Engineer: The target is a LysR family DNA-binding transcriptional regulator from Alphaproteobacteria. Its site combines an exposed strand with neighboring helices and loops.

Target sequence: MIALAIGPPLRVAVVATPGYLNDHPAPMEPADLTAHRCVAYGDAHGDLSPWSFERDGRAVTVTPGRGPVFNDGDLLVAAALEGFGILYILEDLVAAPIADGRLTRLLEPWCEPFAGYHLYYADRRGTAAFELFKETLRESRAV

Starting minibinder: SNSILDLYIERLIKKIREVVKEAIKIDPDFDIPIVFVVVFNGNLYIWEETFSAEEIKKELEEE

In silico complex, binder last:
């Protein structure tokens, strides 16, 4: 069995539009999120999973303020871009709108990196196809 | 499971699928079962996916 770390450490991003923040002052710490409208990932029942943060080795969990709930990443990002509220999501899923200023990053000191995905697959006697798979997979792990 | 990690695994699966498509060009019967694991906030998250030539060929025919 082969184990491979894939991609860099993961990080959460907390984001909102500048327009939302003009009307709702930015949170200064995770606890402030209880007073904000938050775009949350969840099931059809609307139950909210607590949002987890860590700073200086201290873990903090908060219940985000009530807002729209989706179980689809594209809908979550679309809602955040429309200014519906603050979104808590994996950084990679909002990298482009952060980079071009459509979303403002919040609470960054509380969003420490954590260990990313590990893949496990069985080793095989080398065929050209399996060797290509292994080599290409290893080259992809920086993503 | 209602983890934001579920959202990222879909992107990762798509990426691995592209790697497998290249291997299938060399061996049309290439298949690879893969287990994905993350530990986050004290919990273990596991996803299983088998990347098979049959499943990928079927997907290409629908395009």
């Amino acid at each position: 069995m082969i184990a491979l770390a894939i991609g860099p450490p993961l990080r959460v991003a907390v984001v909102a539009t500048p327009g939302y923040l003009n009307d709702h002052p930015a949170p200064m710490e995770p606890a402030d999120l209880t007073a904000h409208r938050c775009v949350a990932y969840g099931d059809a029942h609307g139950d909210l999973s607590p949002w987890s943060f860590e700073r200086d080795g201290r873990a903090v969990t908060v219940t985000p303020g009530r807002g729209p709930v989706f179980n689809d990443g594209d809908l979550l990002v679309a809602a955040a871009l429309e200014g519906f509220g603050i979104l808590y999501i994996l950084e990679d899923l909002v990298a482009a709108p952060i980079a071009d200023g459509r979303l403002t990053r919040l609470l960054e000191p509380w969003c420490e990196p954590f260990a990313g995905y590990h893949l496990y697959y069985a080793d095989r006697r080398g065929t050209a196809a399996f060797e290509l798979f292994k080599e290409t997979l290893r080259e992809s792990r920086a993503v | 499971s209602n983890s934001i990690l579920d959202l990222y695994i879909e992107r990762l699966i798509k990426k691995i699928r592209e790697v497998v498509k290249e291997a299938i060009k060399i061996d049309p019967d290439f298949d690879i079962p893969i287990v994905f694991v993350v530990v986050f906030n004290g919990n273990l998250y596991i996803w299983e996916e088998t990347f098979s030539a049959e499943e990928i060929k079927k997907e290409l025919e629908e395009e």

Analyst: Every structure and binding outcome here is a prediction, and nothing is measured. The binder lays its helix across the site and pairs its first strand with target H118 and Y120. Each mutant is compared with the template, the best design so far.

Engineer: What happens with A23P in the helix and F36Y and F40L in the first strand?

Analyst: Computed binding goes down sharply. The original residues meet target A129, L119 and F114, respectively, but the mutant cannot be placed reliably. Proline may disrupt the helix, though no substitution is tested alone.

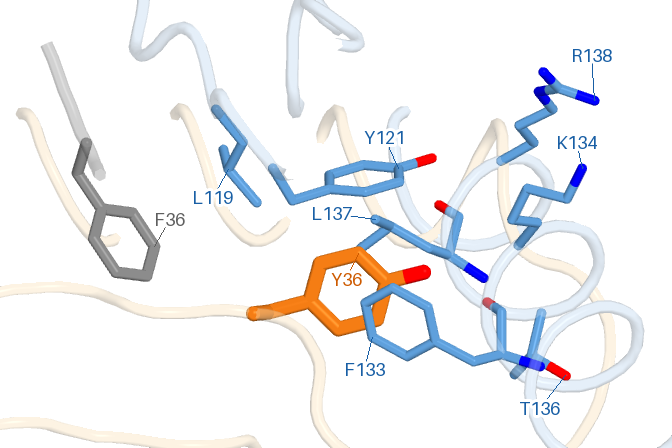
F36Y is overlaid on the template's pose, with the old side chain gray, the new one orange and target residues, including L119 and F133, blue. Dashes in these pictures mark polar contacts in a single prediction; the text counts only contacts that most of the models share.

Engineer: And L7N, I9V, K15N and I34T?

Analyst: Computed binding holds level, so the template stays. N7 keeps target Y41 but gives up G73, I89 and L93, while T34 keeps target L119 but loses F133. V9 still meets target Y117, and N15 hydrogen-bonds to the backbone of target A142. New contacts may offset the lost packing.

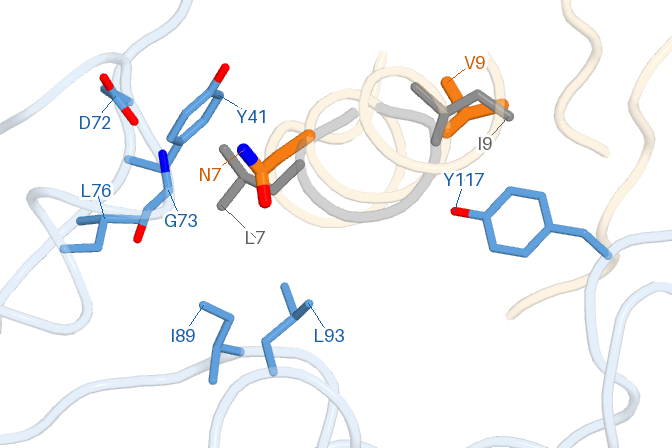
L7N and I9V are shown with target Y41, I89, L93 and Y117.

Engineer: What about Y8L, K15R and F40I?

Analyst: They are expected to hurt. L8 keeps target L90 and Y117 and adds L10, I40 stays against target F114, and R15 only grazes the target's C-terminal end. Binder L5 loses its backbone hydrogen bond to target Y117, which may contribute.

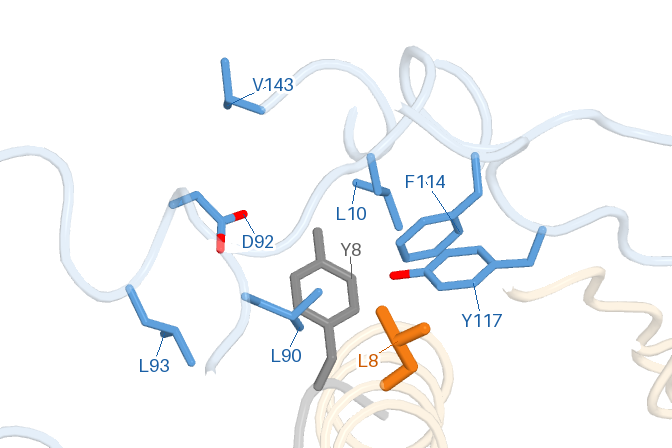
Y8L appears beside target L10, L90 and Y117.

Engineer: Does R11N, in the helix, matter?

Analyst: It is expected to make little difference. Arginine only brushes target D92 and L93 here, and asparagine makes no lasting contact, so there seems little to lose.

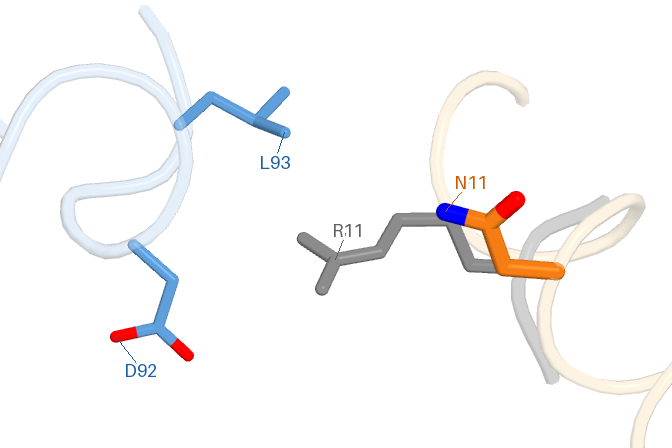
R11N is shown near target D92 and L93.

Engineer: How does F40I do alone?

Analyst: It is predicted to destabilize the complex. Both side chains touch target F114, but binder L5 again loses its bond to target Y117, and binder L7 leaves target L93. A flat ring may fit against F114 better than a branched side chain.

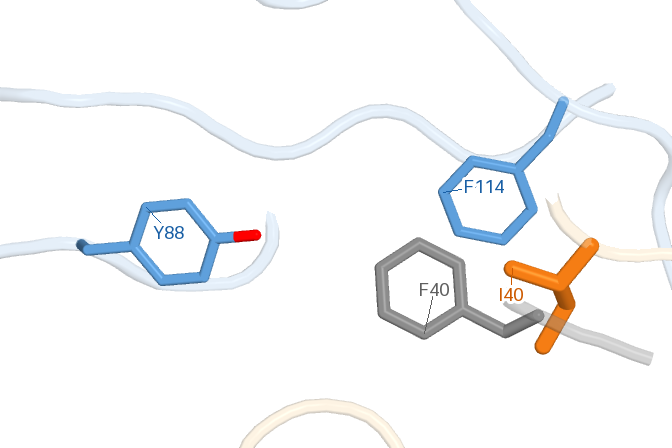
F40I is drawn with target Y88 and F114.

Engineer: And K15R alone?

Analyst: Computed binding is essentially unchanged. Lysine lies against target S140 and V143, whereas arginine finds no stable partner, suggesting those contacts matter little.

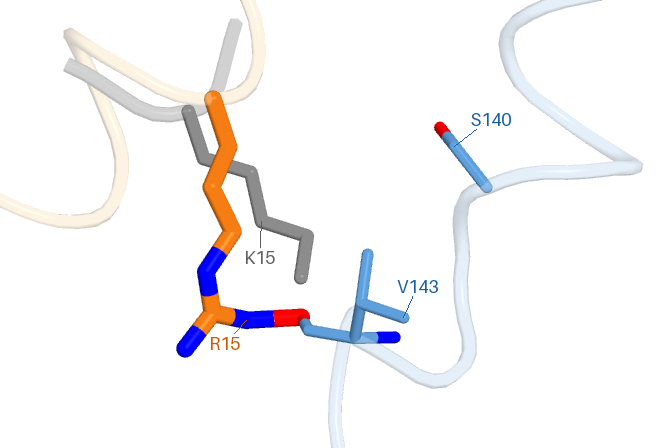
K15R appears with target S140 and V143.

Engineer: What does L5P do near the start of the helix?

Analyst: It is expected neither to help nor to hurt. Packing against target L90 and F114 disappears, but the backbone bond to target Y117 survives. Helices often tolerate proline in their first turn, which may apply here.

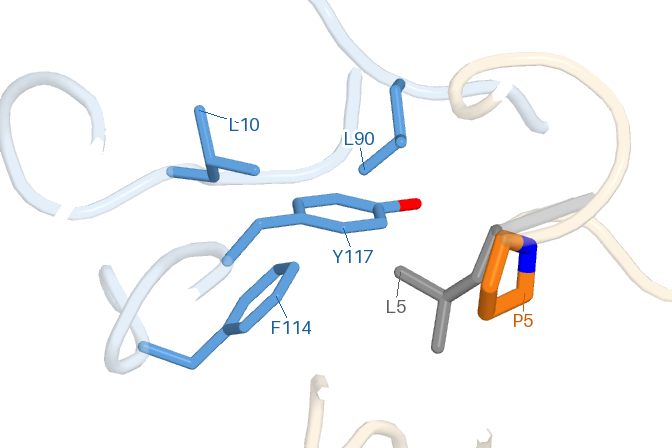
L5P is shown among target L90, F114 and Y117.

Engineer: How about S1Q, I4M, V19Q and I32S?

Analyst: Computed binding goes down. Q1 remains peripheral, and M4 adds target V12. However, Q19 loses target F133, and S32 gives up target Y121, F130 and F133. Polar side chains probably cover this aromatic patch poorly, though their effects are not isolated.

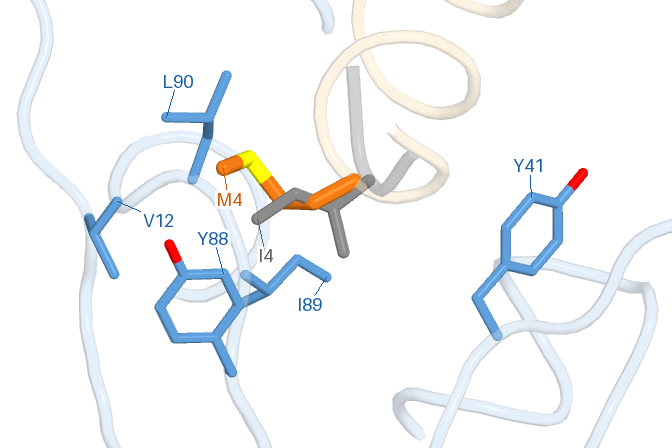
I4M is drawn with target V12, Y88, I89 and L90.

Engineer: What comes of L7D, A23R, I26F and F36W?

Analyst: They are predicted to destabilize the complex severely, and no dependable arrangement emerges. In the template, L7 meets target I89 and L93, A23 and I26 meet target A129, and F36 meets target L119. Charge and extra bulk may both be awkward on these nonpolar surfaces.

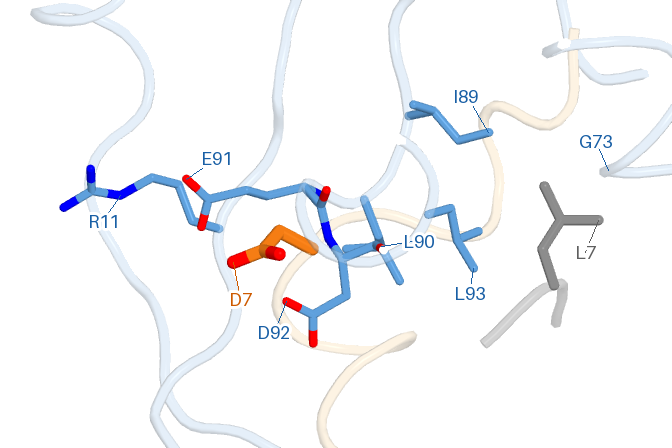
L7D is overlaid on the template's pose near target I89, D92 and L93.

Engineer: What about L12Y in the helix?

Analyst: Computed binding goes up, and this mutant becomes the template. Tyrosine keeps leucine's contact with target Y117 and also reaches target I6 and G7. The longer aromatic side chain plausibly bridges that strand and the target's N-terminal loop.

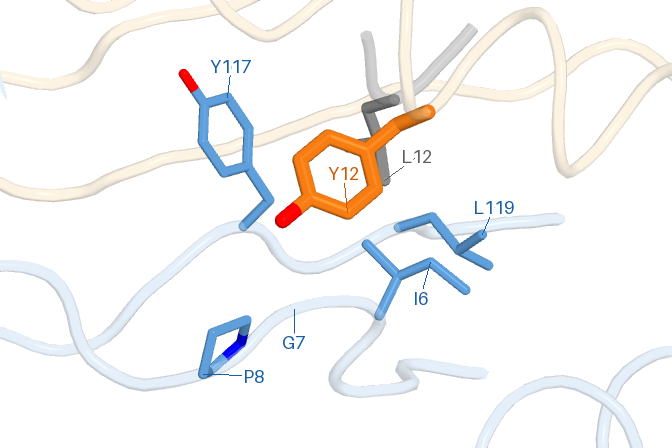
L12Y appears beside target I6, G7 and Y117.

Engineer: And V35T in the first strand?

Analyst: Computed binding stays about level, so valine remains. Either residue pairs with target Y120 through the backbone, and threonine's similar branched shape probably suits the strand equally well.

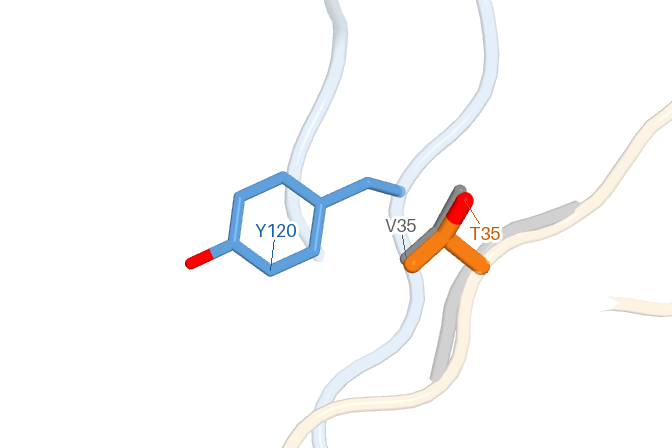
V35T is shown with target Y120.

Engineer: How do I4L, L7V and I16L fare in the helix?

Analyst: They are expected to hurt badly. L4 loses target Y41, V7 loses target I89 and L93, and L16 loses target I6 and L119. All remain hydrophobic, so shape seems important. The earlier L7N mutant tolerates similar losses at position 7, which cautions against blaming V7 alone.

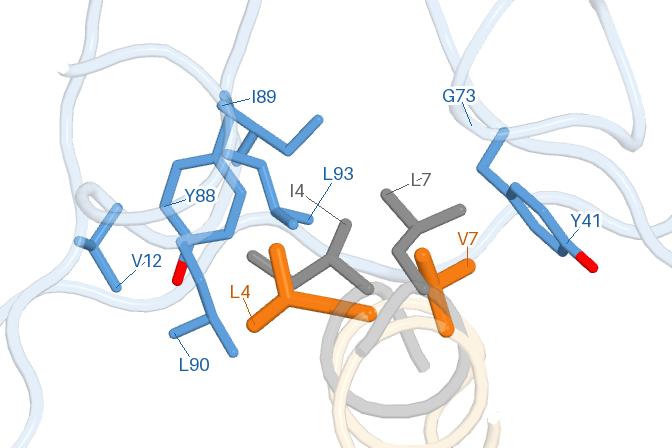
L7V and I4L are drawn with target Y41, Y88, I89 and L93.

Engineer: What happens with N2P, K15I, D31N and F40H?

Analyst: Together they are predicted to stabilize the complex, and all carry forward. In the binder's opening loop, P2 trades hydrogen bonds for packing against target Y41, D43, D47 and L48, perhaps while stiffening that loop. I15 only skims target S140, and N31 loses the salt bridge to target R124 but keeps the backbone bond. H40 leaves target V12 and S52 yet keeps a ring against F114. No single substitution can take the credit.

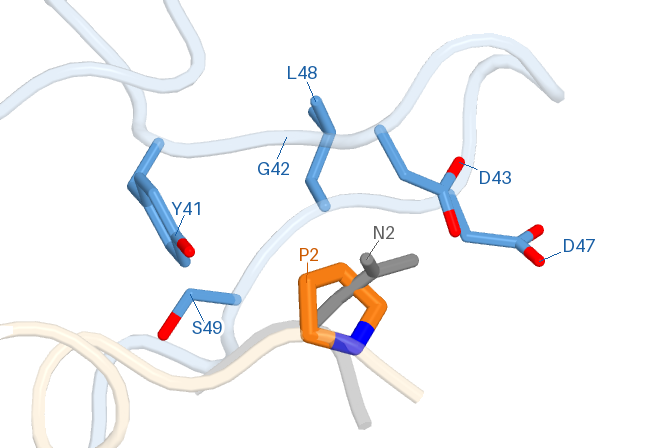
N2P appears among target Y41, D43, D47 and L48.

Engineer: And L5F, Y8T and E18K, all in the helix?

Analyst: These are expected to help, giving a new template. F5 keeps leucine's contacts and adds target L10. The smaller T8 leaves L10, retains target L90 and L93, and hydrogen-bonds to target Y117. Position 18 stays off the interface, while binder R11 gains a salt bridge with target D92. Shrinking position 8 may make room for the ring at 5, although that pair is not tested separately.

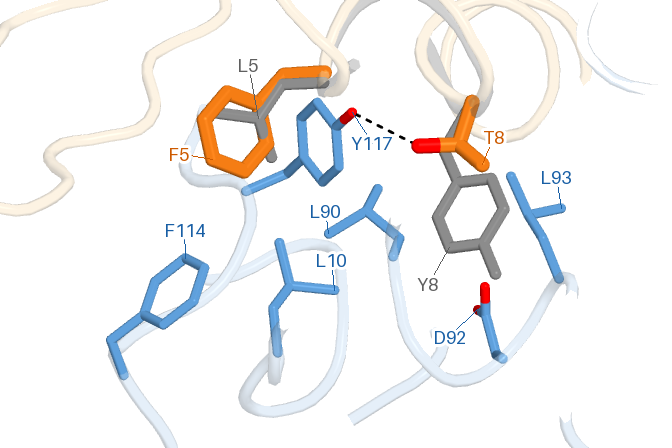
L5F and Y8T are shown with target L10, L90, F114 and Y117.

Engineer: What do Y12E, V35I and N41A do?

Analyst: Computed binding goes down steeply. E12 loses target G7 and puts a charge beside target I6. I35 preserves the strand pairing, but A41 drops the binder loop's hydrogen bonds to target S52 and F53. Losing either the ring or those bonds could be costly.

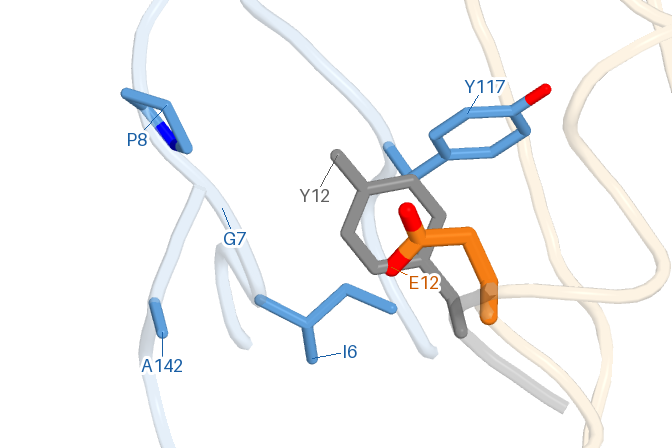
Y12E is drawn beside target I6, G7 and Y117.

Engineer: How about F5Y, V19P and A23R?

Analyst: The set is predicted to destabilize the complex greatly. Y5 keeps the same partners, but P19 loses target F133, and R23 shifts from target A129 to F133. Binder F30 also loses target A129 and F130. A mid-helix proline and a bulky arginine may unseat this end of the binder.

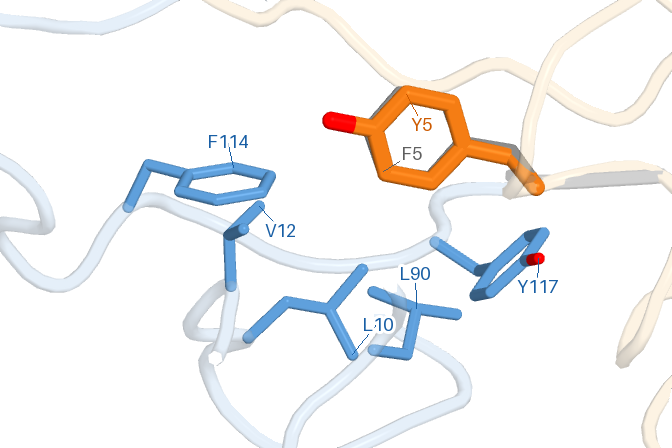
F5Y appears with target L10, L90, F114 and Y117.

Engineer: What about S3W, D6Y, F36M and V37W?

Analyst: They are expected to hurt. W3 gains packing on target Y41, L76 and Y88, and W37 on target H118 and L119. Yet Y6 leaves target Y41, M36 scarcely reaches target L119, and binder P2 loses target Y41, D43 and D47. The added bulk may displace more useful contacts.

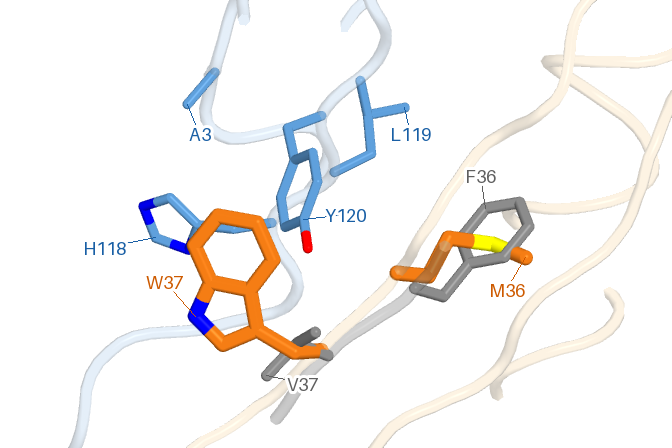
V37W and F36M are shown along target H118, L119 and Y120.

Engineer: And R11H, Y12D, E22L and D27R?

Analyst: Computed binding goes far down, with no trustworthy placement. The mutant removes the arginine paired with target D92 and the tyrosine against target I6, G7 and Y117. Those losses seem likelier causes than changes at binder positions 22 and 27, which hardly reach the target in the template.

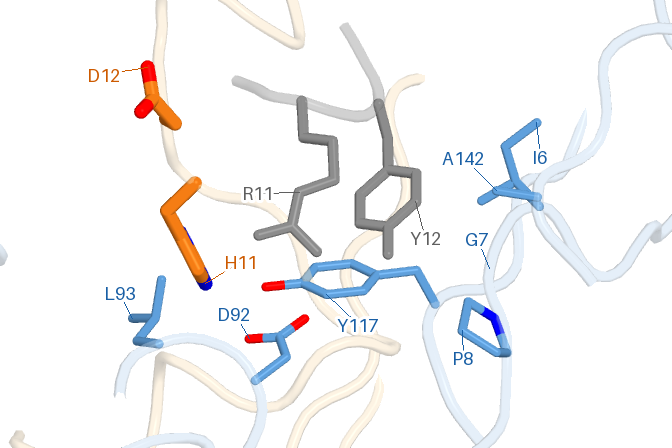
Y12D and R11H are overlaid on the template's pose near target I6, D92 and Y117.

Engineer: How do E22I, I26Y and N31W compare?

Analyst: Computed binding barely moves, and the template stays. I22 picks up target L132 as Y26 loses it, possibly an even trade. W31 keeps the bond to target R124, which uses the binder's backbone.

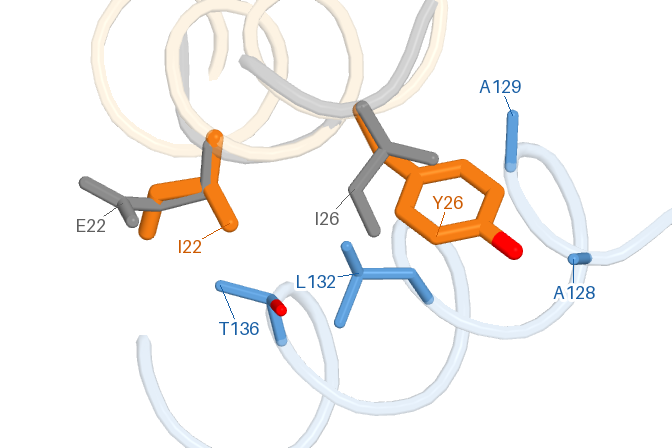
I26Y and E22I appear with target A128, A129 and L132.

Engineer: Which design is best overall?

Analyst: The one carrying N2P, L5F, Y8T, L12Y, K15I, E18K, D31N and F40H, whose computed binding is far above the starting design's.

Its sequence: SPSIFDLTIERYIKIIRKVVKEAIKIDPDFNIPIVFVVVHNGNLYIWEETFSAEEIKKELEEE

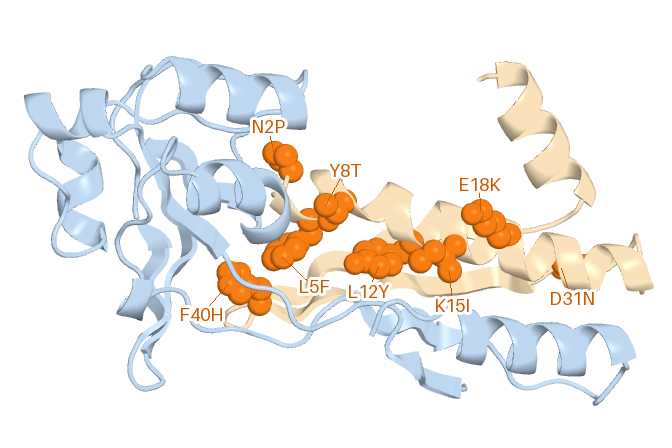
The final complex shows the target in pale blue, the binder in pale orange and the substituted side chains as orange spheres.

Engineer: What does this target want from a binder?

Analyst: The predictions favor a closely fitted, largely hydrophobic helix face beside a paired strand. The clearest gain is tyrosine at binder position 12, spanning target I6, G7 and Y117. Binder P2, F5 and T8 are favored within their combinations. Binder I4, L7 and I16 are best retained as a set, along with nonpolar V19, A23, F30 and I32 around target A129, F130 and F133.

Binder positions 35 and 37 supply backbone bonds to target Y120 and H118, position 40 appears to prefer a ring against target F114, and N41 offers hydrogen bonds to target S52 and F53. Binder positions 15 and 31 are more permissive. The predictions argue against isoleucine at 40 and, from grouped substitutions only, against acids at 12, proline at 19 or 23, arginine at 23, and polar replacements over the target's aromatic patch.